Designing a minibinder for an archaeal IrrE N-terminal-like domain-containing protein

The target is an IrrE N-terminal-like domain-containing protein from Archaea, with this sequence: MVRLISTERRPEEALDLLCEHYEVERPRLKIGLPRGEKKALGCYVHRDKTIYISSQEYLYDPYVLIHEFYHHLRNVGGKHRGTERHAKEFALAFLKTG

The starting minibinder had this sequence: HVELSVEELFAFFDAYDRAREKGTLDMSSREFHRRLREAVEGGAEAVARFMAMLEAADEAEGQ

Predicted structure:
Amino acid sequence: MVRLISTERRPEEALDLLCEHYEVERPRLKIGLPRGEKKALGCYVHRDKTIYISSQEYLYDPYVLIHEFYHHLRNVGGKHRGTERHAKEFALAFLKTG
Amino acid sequence: HVELSVEELFAFFDAYDRAREKGTLDMSSREFHRRLREAVEGGAEAVARFMAMLEAADEAEGQ
């Protein structure tokens, strides 16, 4: 995933794969920030289900892109009350096994 | 250099977002992404330390 976005520069394919894996609808991906939003590297607008990336440079930054996808995932599947706790427990398990 | 899975990245994003929401972490989104990339380049121990710092900030409200 990280290499597909950064090295292969295919962020839309990466989103397709993420949506398929997590079984969620595909968010839109656009360059430019919505009006009034000037400080972020990217943002996610819940109503539009759209990921906005501040510039083309950051479109190929997997950490920025996947972070906004995370917001999308929580929006469309984010009624899972245990997901937030699970993410914390998940991180602890990785640290112990890593 | 360590390669993080998408789910490992989600754990970082969740810890960061929660600490920012609580006001217990004074770190911009730009700085967070810079620090995360720096940790990944530094290897598994750097990643673990950065995650531990985020988790401590996330828990500091009740501590």

All structures and effects on binding described here were computed, and none has been tested by experiment.

The first candidate changed F to V at position 13, L to K at 36, A to P at 48 and E to D at 59. It was a far poorer predicted binder than the starting design, which remained the parent sequence. In the binder's first helix, F13 had rested against target Y63, I66, H67 and Y70, while L36 in the second helix also met Y63. The model could not place the candidate reliably. Shrinking an aromatic ring and charging a nearby hydrophobic position could both have contributed.

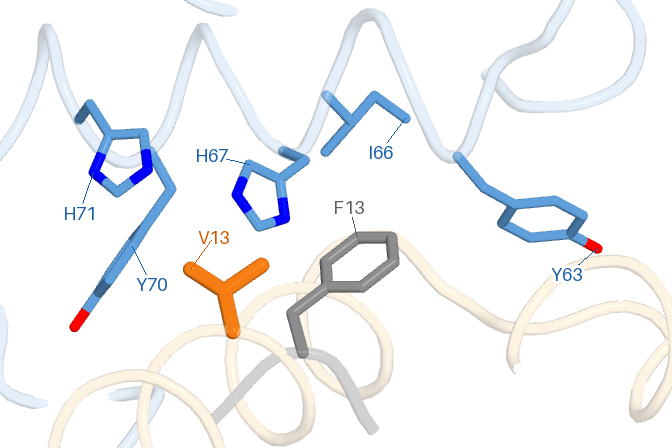
F to V at position 13 is shown with target Y63, I66, H67 and Y70, with the old side chain gray, the new one orange and the target blue. Dashes in these pictures mark polar contacts in a single prediction; a bond that most other predictions lack is treated as absent in the text.

The next candidate changed E to Q at position 8, V to T at 40 and E to Q at 55. It was predicted to bind about as tightly as the parent sequence, and the mutations were not kept. Binder position 8 traded contact with target F94 for F90, while positions 40 and 55 still only grazed the target. These substitutions preserve side-chain size, which may explain why they were tolerated.

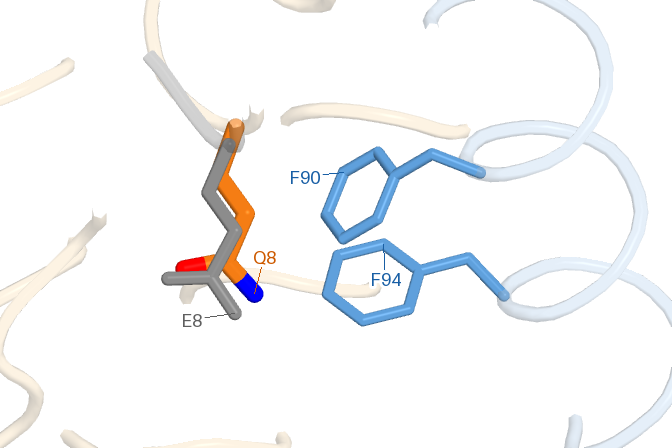
E to Q at position 8 is shown beside target F90 and F94.

Another candidate combined A to Y at position 11, F to N at 13, D to L at 17 and D to Y at 58. By the model it was less likely to bind, and it was dropped. No dependable bound arrangement emerged. Asparagine offers little of the nonpolar surface of binder F13, and leucine cannot make the side-chain hydrogen bonds that binder D17 had formed with target H67 and H71. Either loss could have mattered, as could the bulky new tyrosines.

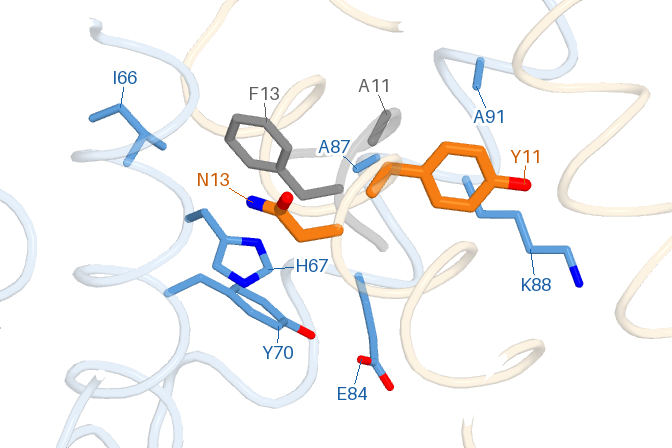
F to N at position 13 and A to Y at 11 are shown with target I66, H67, Y70, A87 and A91.

With E to D at position 7, F to V at 13 and A to D at 56, the next candidate was expected to be a much weaker binder. The parent sequence stood. Binder E7 had touched target F90, and A56 had no lasting contact. The candidate's placement was uncertain, as when valine at 13 came with different partners, which strengthened the suspicion that valine was too short to replace the ring.

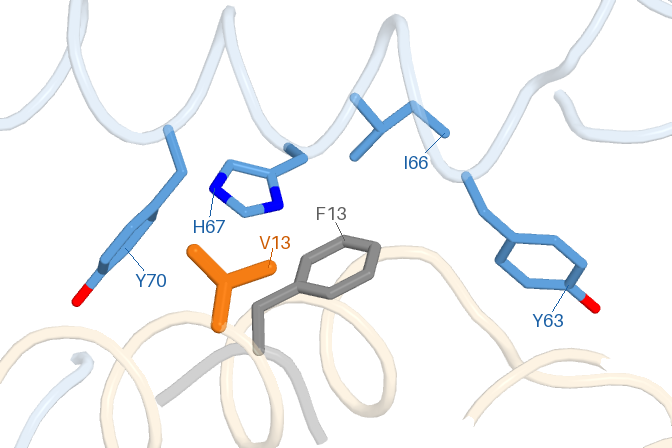
F to V at position 13 is shown with target Y63, I66, H67 and Y70.

Changing L to N at position 9, A to G at 11 and E to D at 59 gave a candidate predicted to bind far more weakly, and it was discarded. Binder L9 had lain against target Y63, and A11 had brushed target A87. Without a reliable complex, the explanation is tentative: asparagine is short and polar, and glycine tends to destabilize helices, here the one carrying much of the interface.

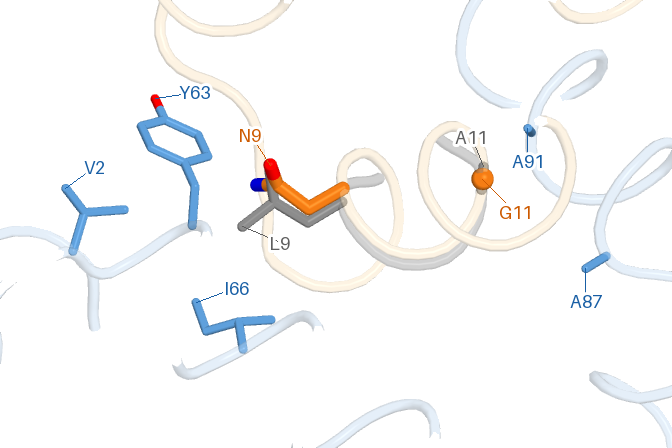
L to N at position 9 and A to G at 11 are shown with target Y63, I66, A87 and A91.

The next candidate carried E to Q at position 8, D to H at 17, S to E at 29 and V to T at 40. The modelled interface improved, and this became the parent sequence. Binder H17 retained the hydrogen bond to target H67 and laid its ring against Y70 and H71. Binder Q8 reached both target F90 and F94, T40 settled against Y63, and R30 gained a hydrogen bond to the backbone of target K39.

There were possible costs: binder E29 sat near the like-charged target E68, and binder F13 and R37 stopped packing against target Y63. The mutations at 8 and 40 had appeared in a neutral candidate, so histidine's mix of polar and aromatic character is an appealing, though unproven, explanation for the gain.

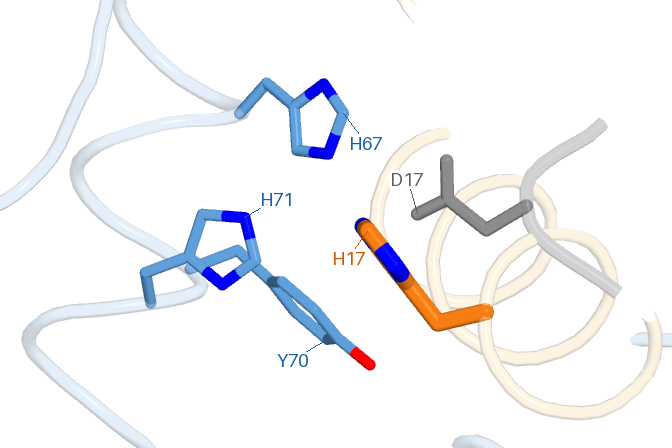
D to H at position 17 is shown with target H67, Y70 and H71.

A candidate with Q to Y at position 8, L to F at 36 and M to A at 51 was a poorer predicted binder and was set aside. Binder Y8 kept target F90 but lost F94, and F36 met target Y63 just as leucine had. In the third helix, binder M51 had leaned on target F90, whereas alanine only skimmed A91. The larger rings found no new partners, and trimming the methionine probably removed useful packing.

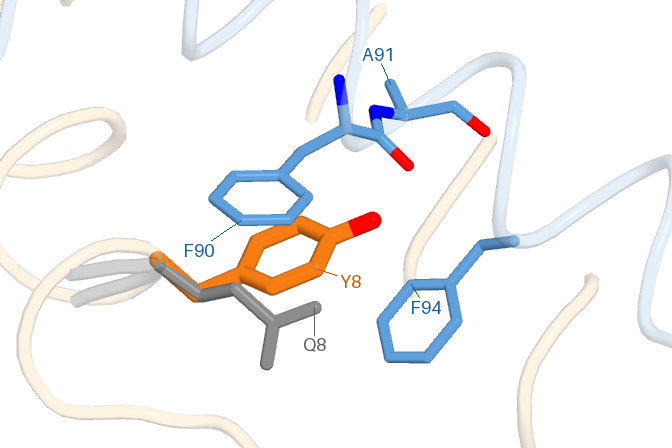
Q to Y at position 8 is shown with target F90, A91 and F94.

The following candidate changed L to R at position 9, H to I at 33 and E to Q at 55. It was expected to be a stronger binder and replaced the parent sequence. Binder R9 kept leucine's contacts with target Y63 and I66, presumably through the long hydrocarbon stem that asparagine lacks. Binder I33 gave up target V64 and a hydrogen bond to H67 but still sat against L41, Y63 and H67, suggesting that a nonpolar side chain suited this spot.

Nearby, binder R37 regained target Y63 and T40 formed a hydrogen bond to it. Meanwhile binder Q8 lost target F94, F32 lost H67, and position 55 loosened its contact with A87. No single mutation could be given the credit.

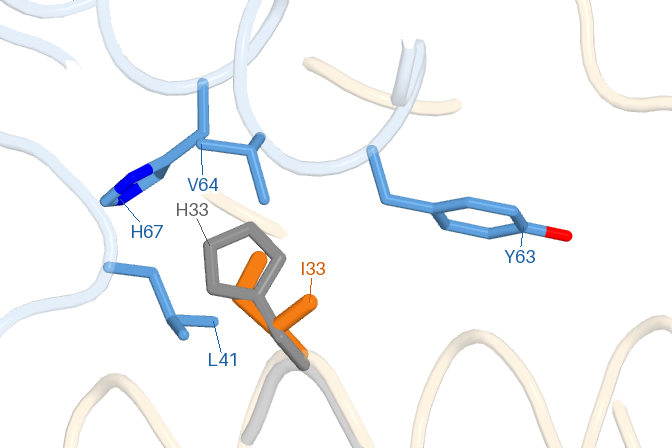
H to I at position 33 is shown with target L41, Y63, V64 and H67.

Next came R to M at position 18, I to M at 33 and T to L at 40. This candidate was much less likely to bind, by the model, and was not retained. It had no trustworthy docked position. Leucine removed the hydroxyl with which binder T40 had bonded to target Y63, and flexible methionine may have fitted less well than branched I33. Binder R18 had been only lightly in contact with target E84.

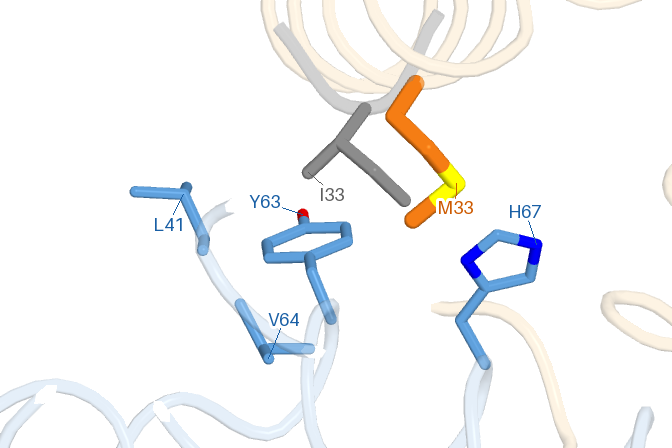
I to M at position 33 is shown with target L41, Y63, V64 and H67.

Another candidate changed Q to E at position 8, H to D at 17, I to H at 33 and E to A at 59. The modelled interface deteriorated sharply, so the parent sequence stayed. Binder D17 formed a salt bridge with target R74 but gave up H67, Y70 and H71. Binder H33 recovered its hydrogen bond to target H67 yet lost L41, and binder E7 lost its packing against target Y22. Positions 8 and 59 showed no change in contacts. The new polar interactions apparently did not compensate for the lost packing.

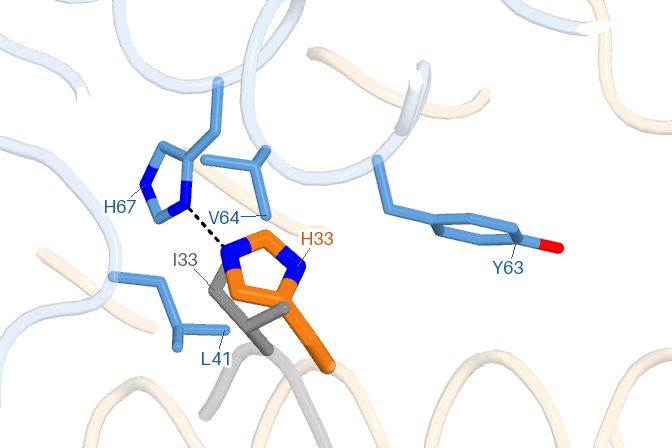
I to H at position 33 is shown with target L41, Y63, V64 and H67.

The next candidate combined F to Y at position 12, F to R at 13, R to Q at 18 and R to I at 37. It was predicted to bind much more weakly and was dropped. The model found no convincing way to seat it. Arginine put a charge where the ring of binder F13 had met target I66, H67 and Y70, and isoleucine could not preserve the salt bridge from binder R37 to target D61. Both are plausible causes.

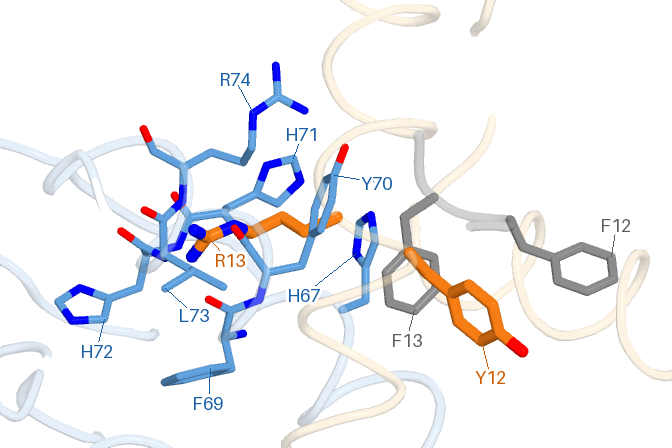
F to R at position 13 and F to Y at 12 are shown near target H67, Y70 and H71, with the candidate superimposed on the parent's pose.

Changing F to K at position 10, D to E at 14, A to V at 48 and Q to S at 55 produced a far poorer predicted binder, which was also left behind. Binder F10 had nestled among target Y22, I66, F69, Y70, L73 and H80, a largely nonpolar setting ill suited to lysine. Binder D14 had hydrogen-bonded to target Y70 and T83, and the longer glutamate may have disturbed that geometry. The candidate's placement was too uncertain to tell.

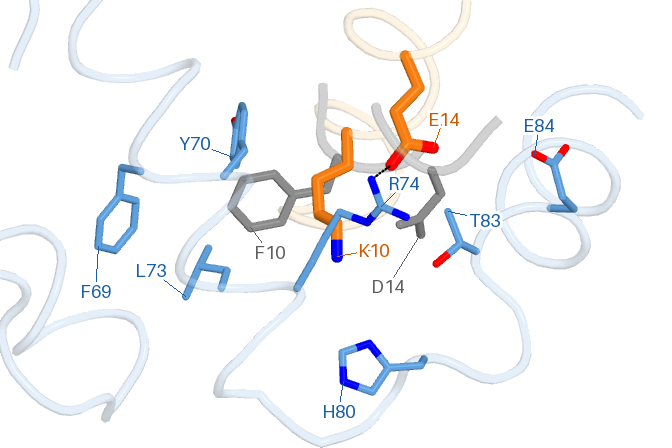
F to K at position 10 and D to E at 14 are shown with target F69, Y70, L73, R74 and T83.

A further candidate changed H to Q at position 1, V to L at 6, F to M at 12 and A to P at 44. It was predicted to bind more tightly and became the parent sequence. Binder L6 kept target L18, Y22 and I66 but lost M1, and its greater bulk may have filled this patch better. Binder Q1 just reached target Y63, while M12 and P44 made no lasting contact. Position 12 thus gave up target F90, and binder E7 and F10 lost packing against Y22 and I66, respectively. The contacts do not clearly explain the gain.

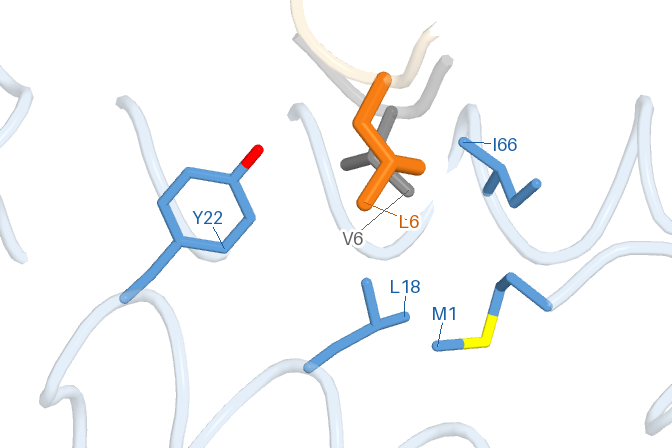
V to L at position 6 is shown with target M1, L18, Y22 and I66.

The next candidate carried F to L at position 13, L to M at 36 and R to Y at 37. It was expected to be a far weaker binder and was not kept. Its position on the target was unresolved. Leucine is hydrophobic but lacks the flat face that binder F13 had presented to target H67 and Y70, so hydrophobicity alone may be insufficient there. Tyrosine at 37 also removed the charge that had paired with target D61.

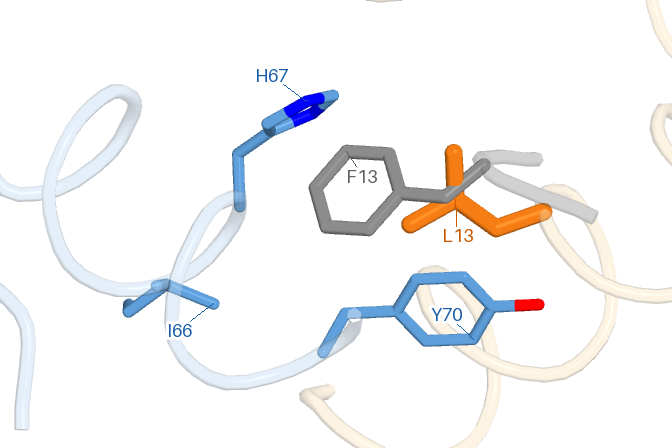
F to L at position 13 is shown with target I66, H67 and Y70.

With E to Y at position 7, D to I at 14, R to L at 18 and I to N at 33, the modelled interface deteriorated greatly, and the parent sequence was retained. No reliable complex formed in the model. Binder E7 had hydrogen-bonded to target Y22, and D14 had bonded to Y70 and paired with R74. The mutations took away both carboxylates and put a small polar group beside target L41 and Y63, probably mismatching several sites at once.

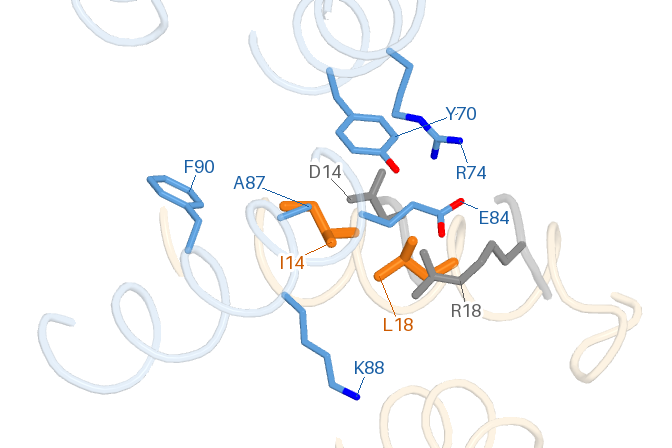
D to I at position 14 and R to L at 18 are shown with target Y70, R74, E84 and A87.

Another candidate changed E to L at position 7, F to S at 10, F to S at 13 and D to Y at 14. By the model it was far less likely to bind, and it was discarded. It could not be docked with any certainty. Binder F10 and F13 had both contacted target Y70 and its neighbors, and serines would leave much of that surface uncovered. The acidic groups at 7 and 14 were gone as well.

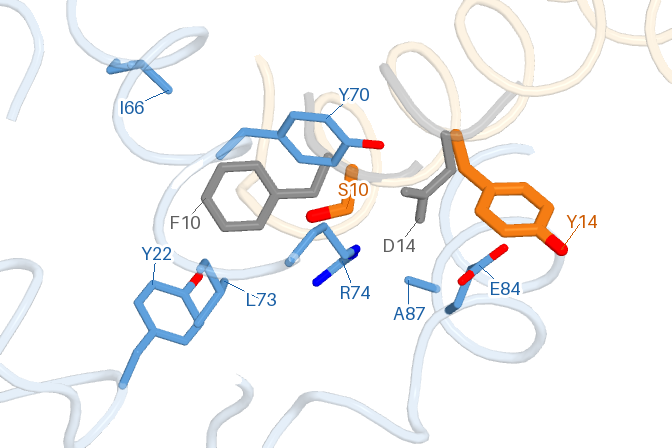
D to Y at position 14 and F to S at 10 are shown near target Y22, Y70, L73 and R74, with the candidate superimposed on the parent's pose.

The next candidate changed L to V at position 6, H to M at 17 and T to V at 40. It was a much poorer predicted binder, leaving the parent sequence in place. Binder M17 touched only target Y70, losing H71 and the hydrogen bond to H67. Binder V40 still met target Y63 but had no hydroxyl to bond with it. Binder V6 kept leucine's partners and regained target M1, while binder Q8, F10 and E29 gained contacts with target F90, I66 and H67, respectively. Those additions did not rescue the candidate, suggesting that the interactions lost at 17 and 40 mattered more.

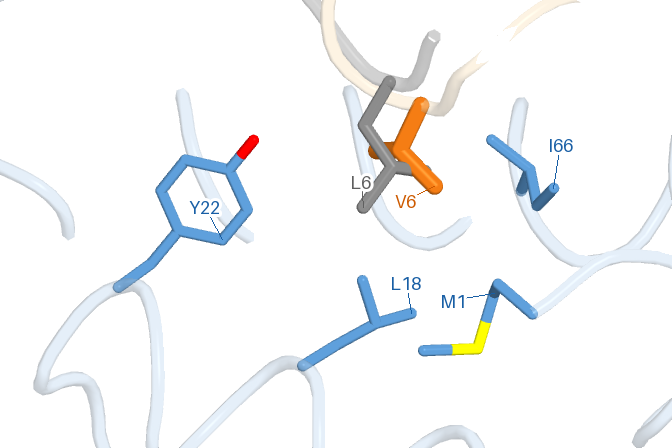
L to V at position 6 is shown with target M1, L18, Y22 and I66.

The best design overall was the parent sequence established by the mutations at 1, 6, 12 and 44. It was a far better predicted binder than the starting design, with a confidently modelled interface and this sequence: QVELSLEQRFAMFDAYHRAREKGTLDMSEREFIRRLREATEGGPEAVARFMAMLQAADEAEGQ

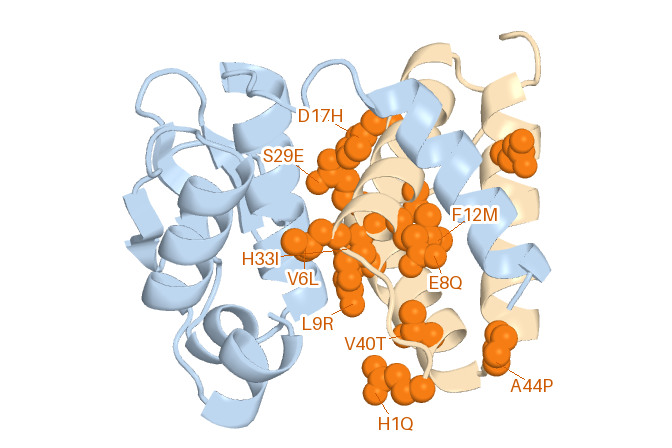
The final complex is shown with the target pale blue, the binder pale orange and the side chains that differ from the start as orange spheres.

For this target, the predictions favor a first helix with phenylalanines at 10 and 13, covering the surface around target Y22, I66, H67, F69, Y70 and L73. Around them, they favor leucine at 6 against target L18 and Y22, a long side chain at 9 against I66, and acidic residues at 7 and 14 to engage Y22, Y70 and R74. Histidine at 17 supplies both a ring and a hydrogen bond beside target H67, Y70 and H71.

In the binder's second helix, the model favors isoleucine at 33 against target L41, Y63 and H67, leucine at 36 and the hydroxyl of threonine at 40 against Y63, and arginine at 37 opposite D61. Binder Q8 and M51 add packing along the target helix bearing A91, L92, F94 and L95.

The predictions argue against replacing either central phenylalanine, especially F13, and against removing the polar groups at 14, 17, 37 and 40. Because every candidate carried several mutations, these preferences are inferences from combinations, best supported where different candidates pointed the same way.